Designing a minibinder for lasso peptide biosynthesis B2 protein

The target is lasso peptide biosynthesis B2 protein: MNKLLKIPGKIKRADKVFLAETLLWLFTSRLMIWFLPFKAIKPFLGEHMKNSALTDRKTLSQLRKTRNYVLKIGKFVPWKCTCYVDAITAKQLLKRRKIQTTLYFGVGKDDKKKLIAHAWLQCGDIIVTGGDCRHNYKEVSYYT

The starting binder is: SKFEELFEKMSEEELEDYIDNMMDDINRVMGFDPEDPEKRIEYSEEYEEEFKLAREYRDRKRKQ

Co-folded model of the target and the binder:
């Protein structure tokens, strides 16, 4: 709890709600990925289309806030918050704020020729989560 | 290609299910411990083409 409170100047009533939503979706996303087939997850991801988002200053601020909460809170919860968990969580948080995003899936192979995969979230050209490794993967699917 | 022949004969609904099934492999890889050898899946060099064509054919069927 003390590390979560390292954002002291941002703990307002709206920030407490956002924190609770972040925790809820990090947990729900982990459960969905663990128990559900993709067909059941797909309604939370959206449709197979890319968007072109006009990004203003207010939207940029919300994207940064979402990224920061997902990544920081994800370090402190007792369950594993992978790139997929992070992307779903960020998408749901931004969806509630009427910000359309695209979740991308990429594939690659490791040194033993086994399938590896990555998920990342964008709003237009702006990376929200999962940007660090995305260039190592070939994009195969996307959901808006 | 072999994918084009297969997908040409499939309905939109069948193509959607096909894509969802391919996505299950991706889900499992991202959802499970990468160190667990029983959960590891062989990489297919054809994944990119298979995904691309399946989506193109499904999109064609949606316009009809």
């Amino acid at each position: 709890m003390n590390k979560l409170l390292k954002i002291p100047g941002k703990i307002k009533r709206a920030d407490k709600v956002f924190l609770a939503e972040t925790l809820l979706w990090l947990f729900t996303s982990r459960l969905m990925i663990w128990f559900l087939p993709f067909k059941a997850i797909k309604p939370f991801l959206g449709e197979h289309m890319k968007n072109s988002a006009l990004t203003d200053r207010k939207t940029l601020s919300q994207l940064r806030k979402t990224r920061n909460y997902v990544l920081k809170i994800g370090k402190f919860v007792p369950w594993k918050c992978t790139c997929y968990v992070d992307a779903i969580t960020a998408k749901q948080l931004l969806k509630r704020r009427k910000i359309q995003t695209t979740l991308y899936f990429g594939v690659g192979k490791d040194d033993k020729k086994k399938l590896i995969a990555h998920a990342w979230l964008q709003c237009g050209d702006i990376i929200v989560t999962g940007g660090d490794c995305r260039h190592n993967y070939k994009e195969v699917s996307y959901y808006t | 290609s072999k994918f084009e022949e297969l997908f040409e004969k499939m309905s939109e609904e069948e193509l959607e299910d096909y894509i969802d099934n391919m996505m299950d492999d991706i889900n499992r890889v991202m959802g499970f411990d990468p160190e667990d050898p029983e959960k590891r899946i062989e990489y297919s060099e054809e994944y990119e083409e298979e995904f691309k064509l399946a989506r193109e054919y499904r999109d064609r069927k949606r316009k009809q």

All structures and binding effects described here are predicted by computation, not measured.

What does serine in place of Asn27, in the binder's second helix, do? It is predicted to boost binding and becomes the running best. Like asparagine, serine hydrogen-bonds to and lies against target Tyr84, but it also touches target Phe38, which binder Asp20 stops touching. A smaller polar side chain may fit more easily beside these rings.

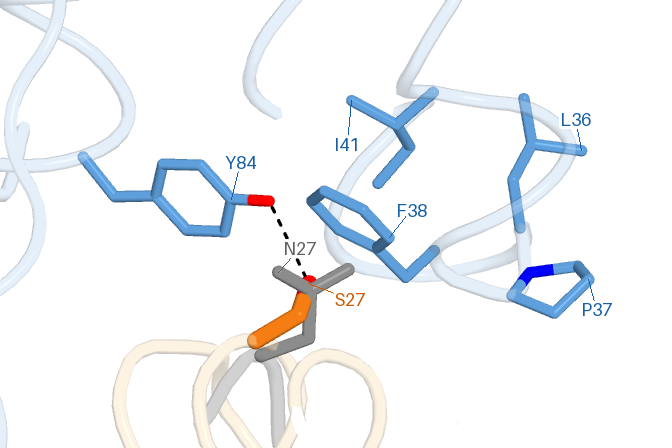
Serine (orange) in place of Asn27 (gray), with target residues including Phe38 and Tyr84 in blue. Here and below, any dashes link polar atoms that lie close in one sampled model; the text goes by what most predictions agree on, which may be fewer bonds.

What about leucine in place of Phe32, ending the second helix, with valine in place of Pro34 and proline in place of Ile41 in the following loop? The trio ranks about the same and is not kept. Position 32 loses contact with target Trp34, and position 34 still has no steady partner. Proline gives up packing against target Leu115 but preserves the backbone hydrogen bond to it. A new salt bridge from binder Glu38 to target Lys112 may offset the losses.

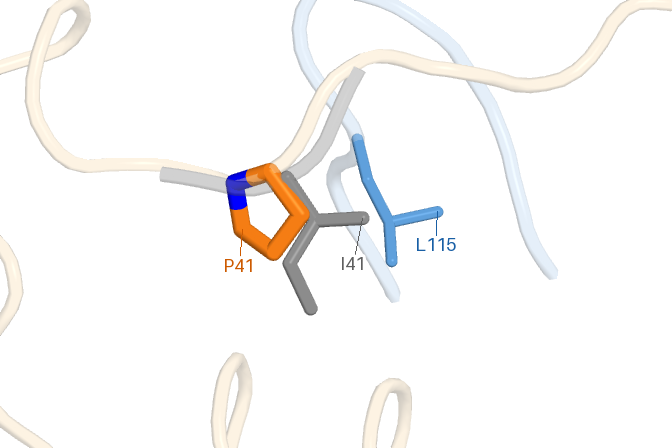
Proline in place of Ile41, beside target Leu115.

How does alanine in place of Met30, in the second helix, fare? Computed binding goes down, so methionine stays. Its long side chain reaches target Tyr84, Phe105, Ala117, His118 and Ala119, of which alanine retains Tyr84 and Ala117. Binder Ser27 also loses its hydrogen bond to target Tyr84. New backbone hydrogen bonds to target Thr82 apparently do not compensate in this setting.

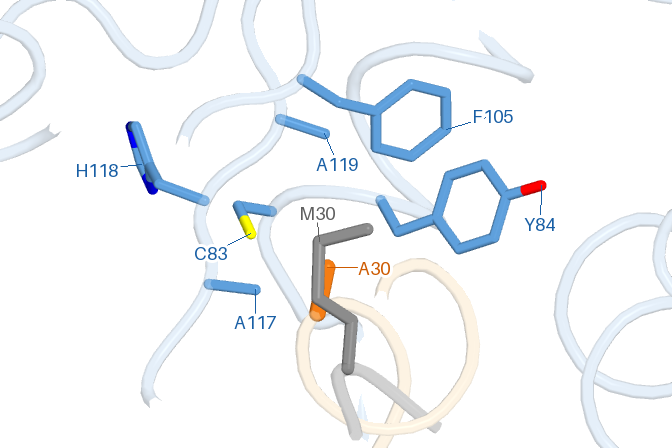
Alanine in place of Met30, near target Tyr84, Phe105, Ala117 and His118.

Does glutamate in place of Asp33, in the binder's loop, matter? Predicted binding is essentially unchanged, and the running best stands. Neither acid makes steady contact with the target, so the extra length seems to have nothing to engage here.

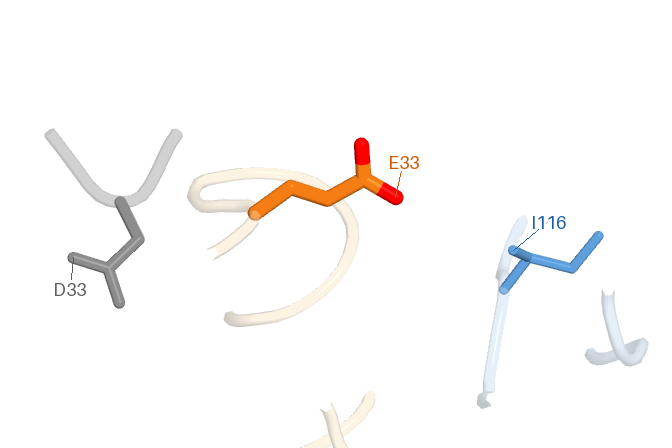
Glutamate in place of Asp33 near target Ile116, with the old binder overlaid on the new pose.

What follows from aspartate in place of Tyr43, further along the loop? It is predicted to weaken binding greatly and is dropped. Tyrosine rests against target Val107, Gly108, Lys109 and Leu115, and its backbone hydrogen-bonds to that of target Lys113. Aspartate holds none of these contacts, and the salt bridges from binder Arg40 and Glu42 vanish too. The broad ring probably anchors the loop in a way a short, charged group cannot.

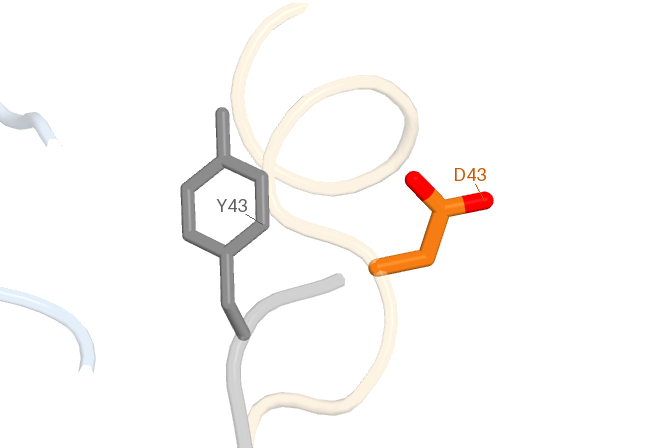
Aspartate in place of Tyr43, with the old binder overlaid on the new pose.

How does leucine in place of Tyr47, in the third helix, compare? It ranks about level with the running best and is not adopted. Tyrosine touches target Leu115, whereas leucine touches target Val107, which binder Tyr43 then releases. One hydrophobic contact appears to stand in for another.

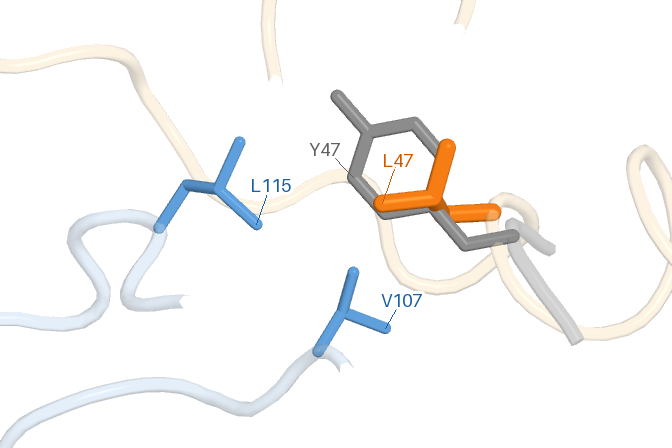
Leucine in place of Tyr47, beside target Val107 and Leu115.

What happens with lysine in place of Ser27, in the second helix? The design ranks worse, and serine remains. Lysine hydrogen-bonds to the backbone of target Ile33 and Leu36 and still touches target Tyr84, but it loses the hydrogen bond to Tyr84 and the contact with target Phe38. Housing a long, charged side chain among largely nonpolar neighbors may cost more than the new bonds return.

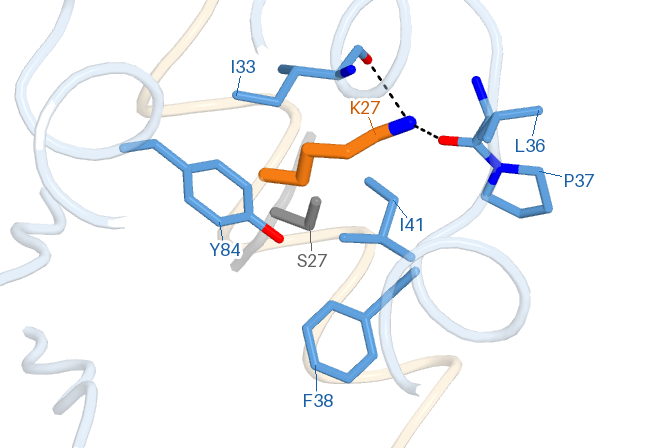
Lysine in place of Ser27, among target Ile33, Leu36, Phe38 and Tyr84.

What is the effect of leucine in place of Pro34, in the loop? Computed binding holds about steady, and proline is retained. Neither residue has a lasting target contact, as was true of valine, which suggests this side chain contributes little to the interface.

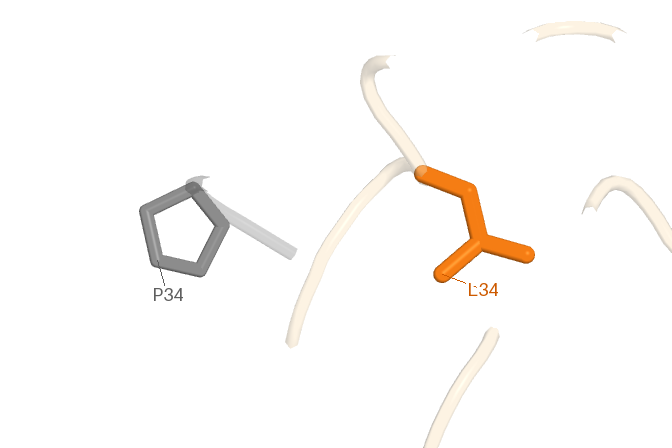
Leucine in place of Pro34, with the old binder overlaid on the new pose.

What comes of threonine in place of Asp20 in the second helix, leucine in place of Arg40 in the loop and arginine in place of Glu48 in the third helix? Together they are predicted to diminish binding sharply, and none is kept. Threonine reduces a salt bridge with target Lys42 to a hydrogen bond, leucine loses the bridge to target Asp110, and arginine brings positive charge against target Lys138. Binder Asp17 and Glu45 also lose their bridges to target Lys39 and Lys109. Poorer charge pairing is a likely cause, though no single replacement can be blamed.

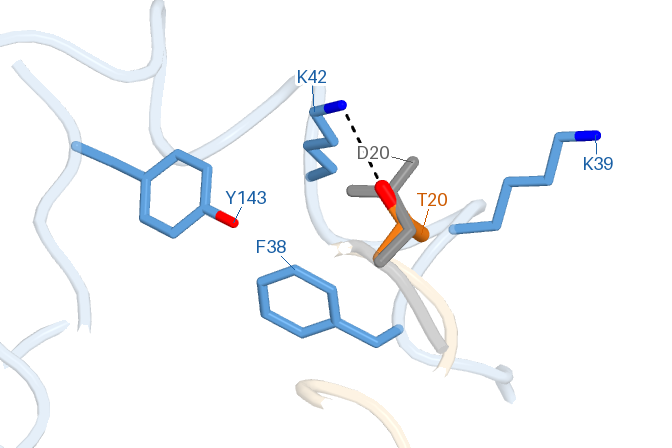
Threonine in place of Asp20, near target Phe38, Lys39 and Lys42.

And arginine in place of Asp20, on its own? It ranks far worse and is discarded. Aspartate lies against target Lys39 and Lys42, forming a salt bridge with the latter. The arginine variant cannot be placed reliably on the target, so its contacts are unknown. Repulsion from the lysines is plausible, and both trials at this position are consistent with a preference for negative charge.

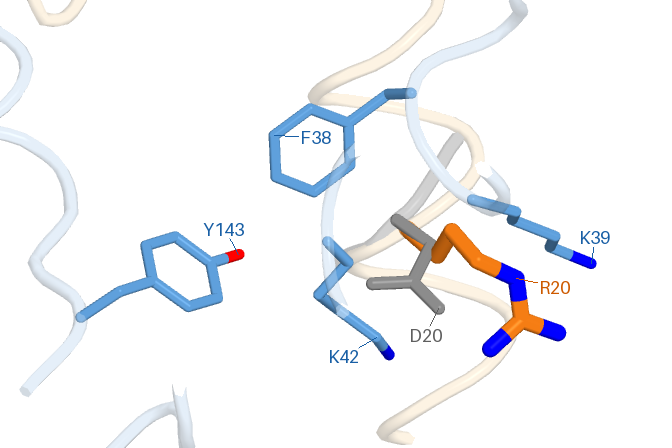
Arginine in place of Asp20 near target Lys39 and Lys42, with the variant overlaid on the earlier design's pose.

Where does histidine in place of Glu42, in the loop, leave the design? Computed binding goes down, so glutamate stays. Glutamate lies along target Lys114 and forms a salt bridge with it, while histidine instead hydrogen-bonds to the backbone of target Lys113. Binder Tyr43 also slips off target Val107. Losing all contact with Lys114 may account for the decline.

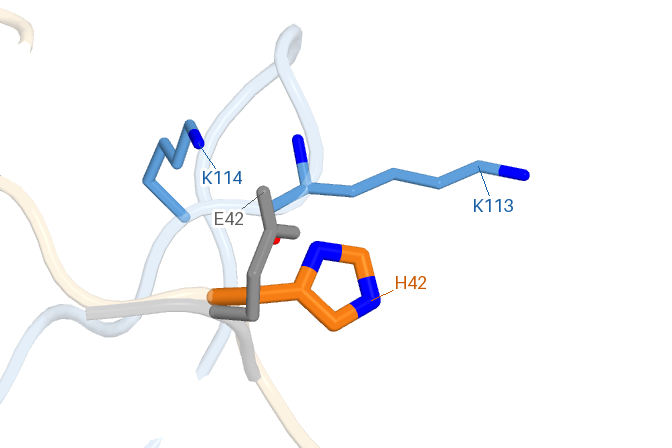
Histidine in place of Glu42, beside target Lys113 and Lys114.

What does phenylalanine in place of Arg55, in the third helix, bring? It is predicted to strengthen binding and joins Ser27 in the running best. The ring keeps arginine's contact with target His48 and trades a hydrogen bond to the backbone of target Val140 for packing against target Ser141. Binder Tyr47 also gains contact with target Val107. A flat, uncharged side chain may settle better on this patch.

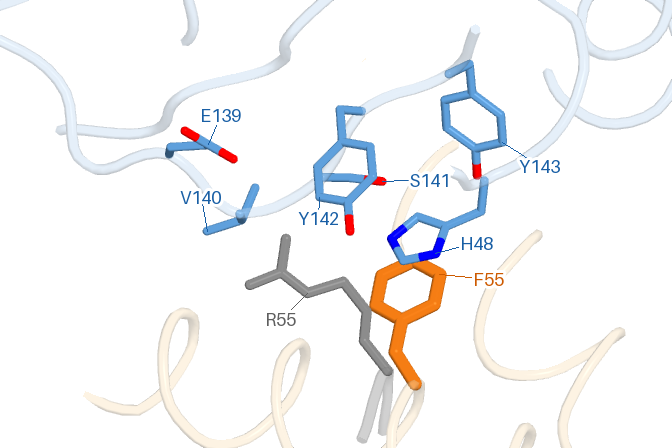
Phenylalanine in place of Arg55, near target His48, Val140 and Ser141.

How does glutamine in place of Glu42, back in the loop, turn out? It ranks about the same and is not carried forward. The salt bridge to target Lys114 becomes a hydrogen bond, and another forms with the backbone of target Lys113. Taken with the histidine trial, this suggests that a polar link to Lys114 matters more than the charge itself.

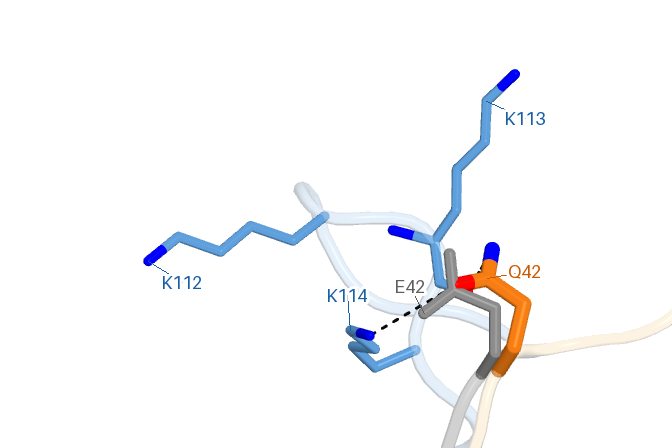
Glutamine in place of Glu42, beside target Lys112, Lys113 and Lys114.

What results from alanine in place of Met30 in the second helix, with glutamate in place of Asp33 and proline in place of Ile41 in the loop? Computed binding goes up, and all three enter the running best. Alanine gives up methionine's contacts with target Tyr84, Phe105 and Ala119, but its backbone and that of binder Gly31 hydrogen-bond to target Thr82. Where aspartate only grazed target Lys80, Glu33 bonds to it through its own backbone, rests against target Thr82 and hydrogen-bonds to the backbone of target Cys83. Proline preserves the contacts with target Leu115.

In earlier trials, before Phe55 was present, alanine alone ranks worse, while glutamate alone and proline in another combination make little difference. Perhaps the smaller residue lets the neighboring backbone approach the target, where glutamate can then engage, but this trial isolates no one replacement.

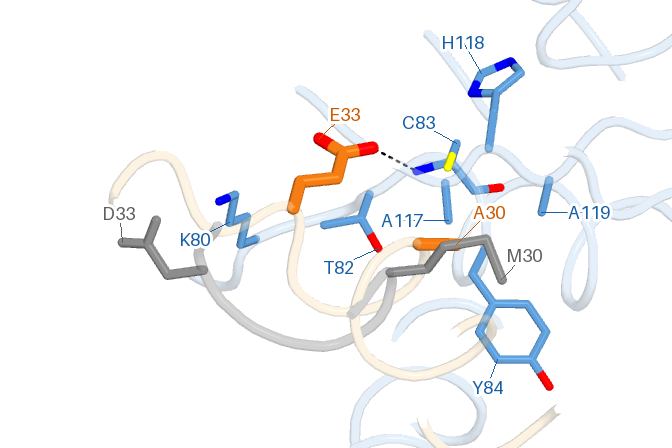
Alanine in place of Met30 and glutamate in place of Asp33, near target Lys80, Thr82, Cys83 and Ala117.

What does leucine in place of Phe32, at the end of the second helix, do by itself? Predicted binding stays about level, and phenylalanine remains. Leucine keeps contact with target Ile33 and Trp34 but loses target Arg30 and the backbone hydrogen bond to target Lys80. Meanwhile binder Ser27 regains its hydrogen bond to target Tyr84. Either hydrophobic side chain seems able to cover this spot.

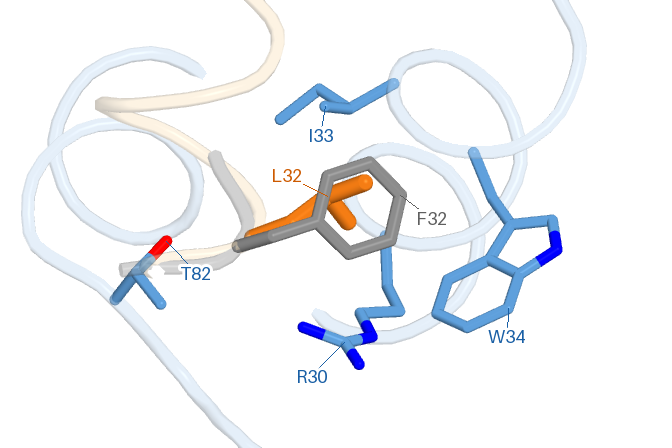
Leucine in place of Phe32, near target Arg30, Ile33 and Trp34.

How do aspartate in place of Glu16 and isoleucine in place of Asp24, in the second helix, fare with threonine in place of Arg58, in the third? The set ranks far worse and is dropped. Position 16 loses its salt bridge to target Lys42 and touches target His48 instead. Isoleucine exchanges a hydrogen bond to the backbone of target Phe38 for packing against target Phe38, Ile41 and Tyr84. Threonine loses only a glancing contact with His48, and binder Glu45 loses its bridge to target Lys109. The lost polar links may outweigh the added packing, but the individual effects cannot be separated.

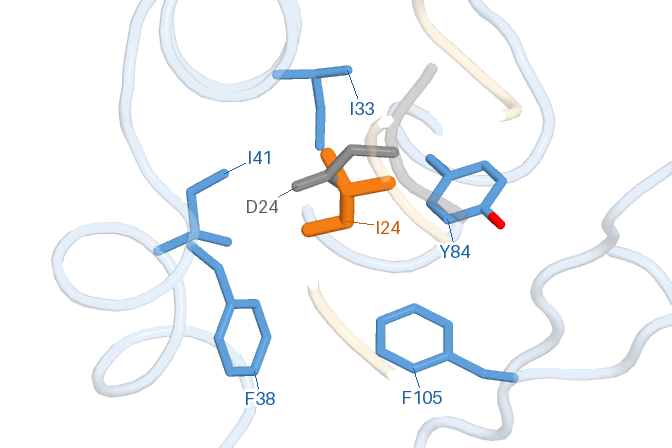
Isoleucine in place of Asp24 near target Phe38, Ile41 and Tyr84, with the old binder overlaid on the new pose.

The best design overall carries Ser27, Ala30, Glu33, Pro41 and Phe55, ranks far better than the start and has a confidently predicted interface: SKFEELFEKMSEEELEDYIDNMMDDISRVAGFEPEDPEKRPEYSEEYEEEFKLAFEYRDRKRKQ

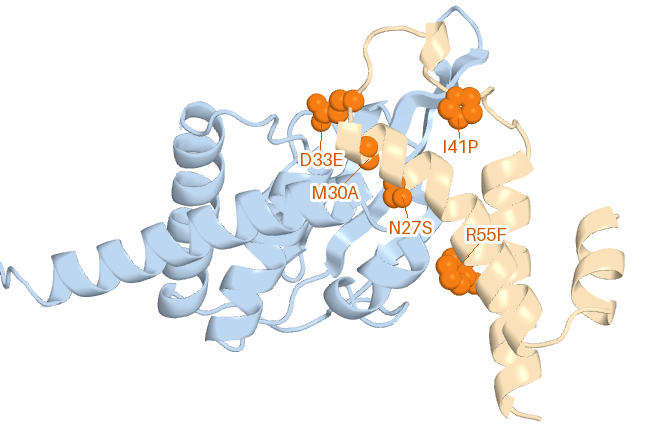
The final complex, with the target pale blue, the binder pale orange and the side chains that differ from the start as orange spheres.

The predictions favor a binder whose second helix presents acids at positions 16, 17 and 20 to target Lys39 and Lys42, with the clearest evidence for Asp20. They also favor keeping Asp24 at the backbone of target Phe38, a small polar residue at 27 beside target Tyr84, and a hydrophobic one at 32. Alanine at 30 is favored only in the combination that includes Glu33, Pro41 and Phe55.

In the binder's loop and third helix, the predictions favor tyrosine at 43 against target Val107 and Leu115, a polar partner for target Lys114 at 42, and phenylalanine at 55 against target His48 and Ser141. Binder positions 34 and 47 tolerate the replacements tried. The predictions disfavor positive charge at 20 or 27, aspartate at 43, histidine at 42, and sets of replacements that break several salt bridges at once.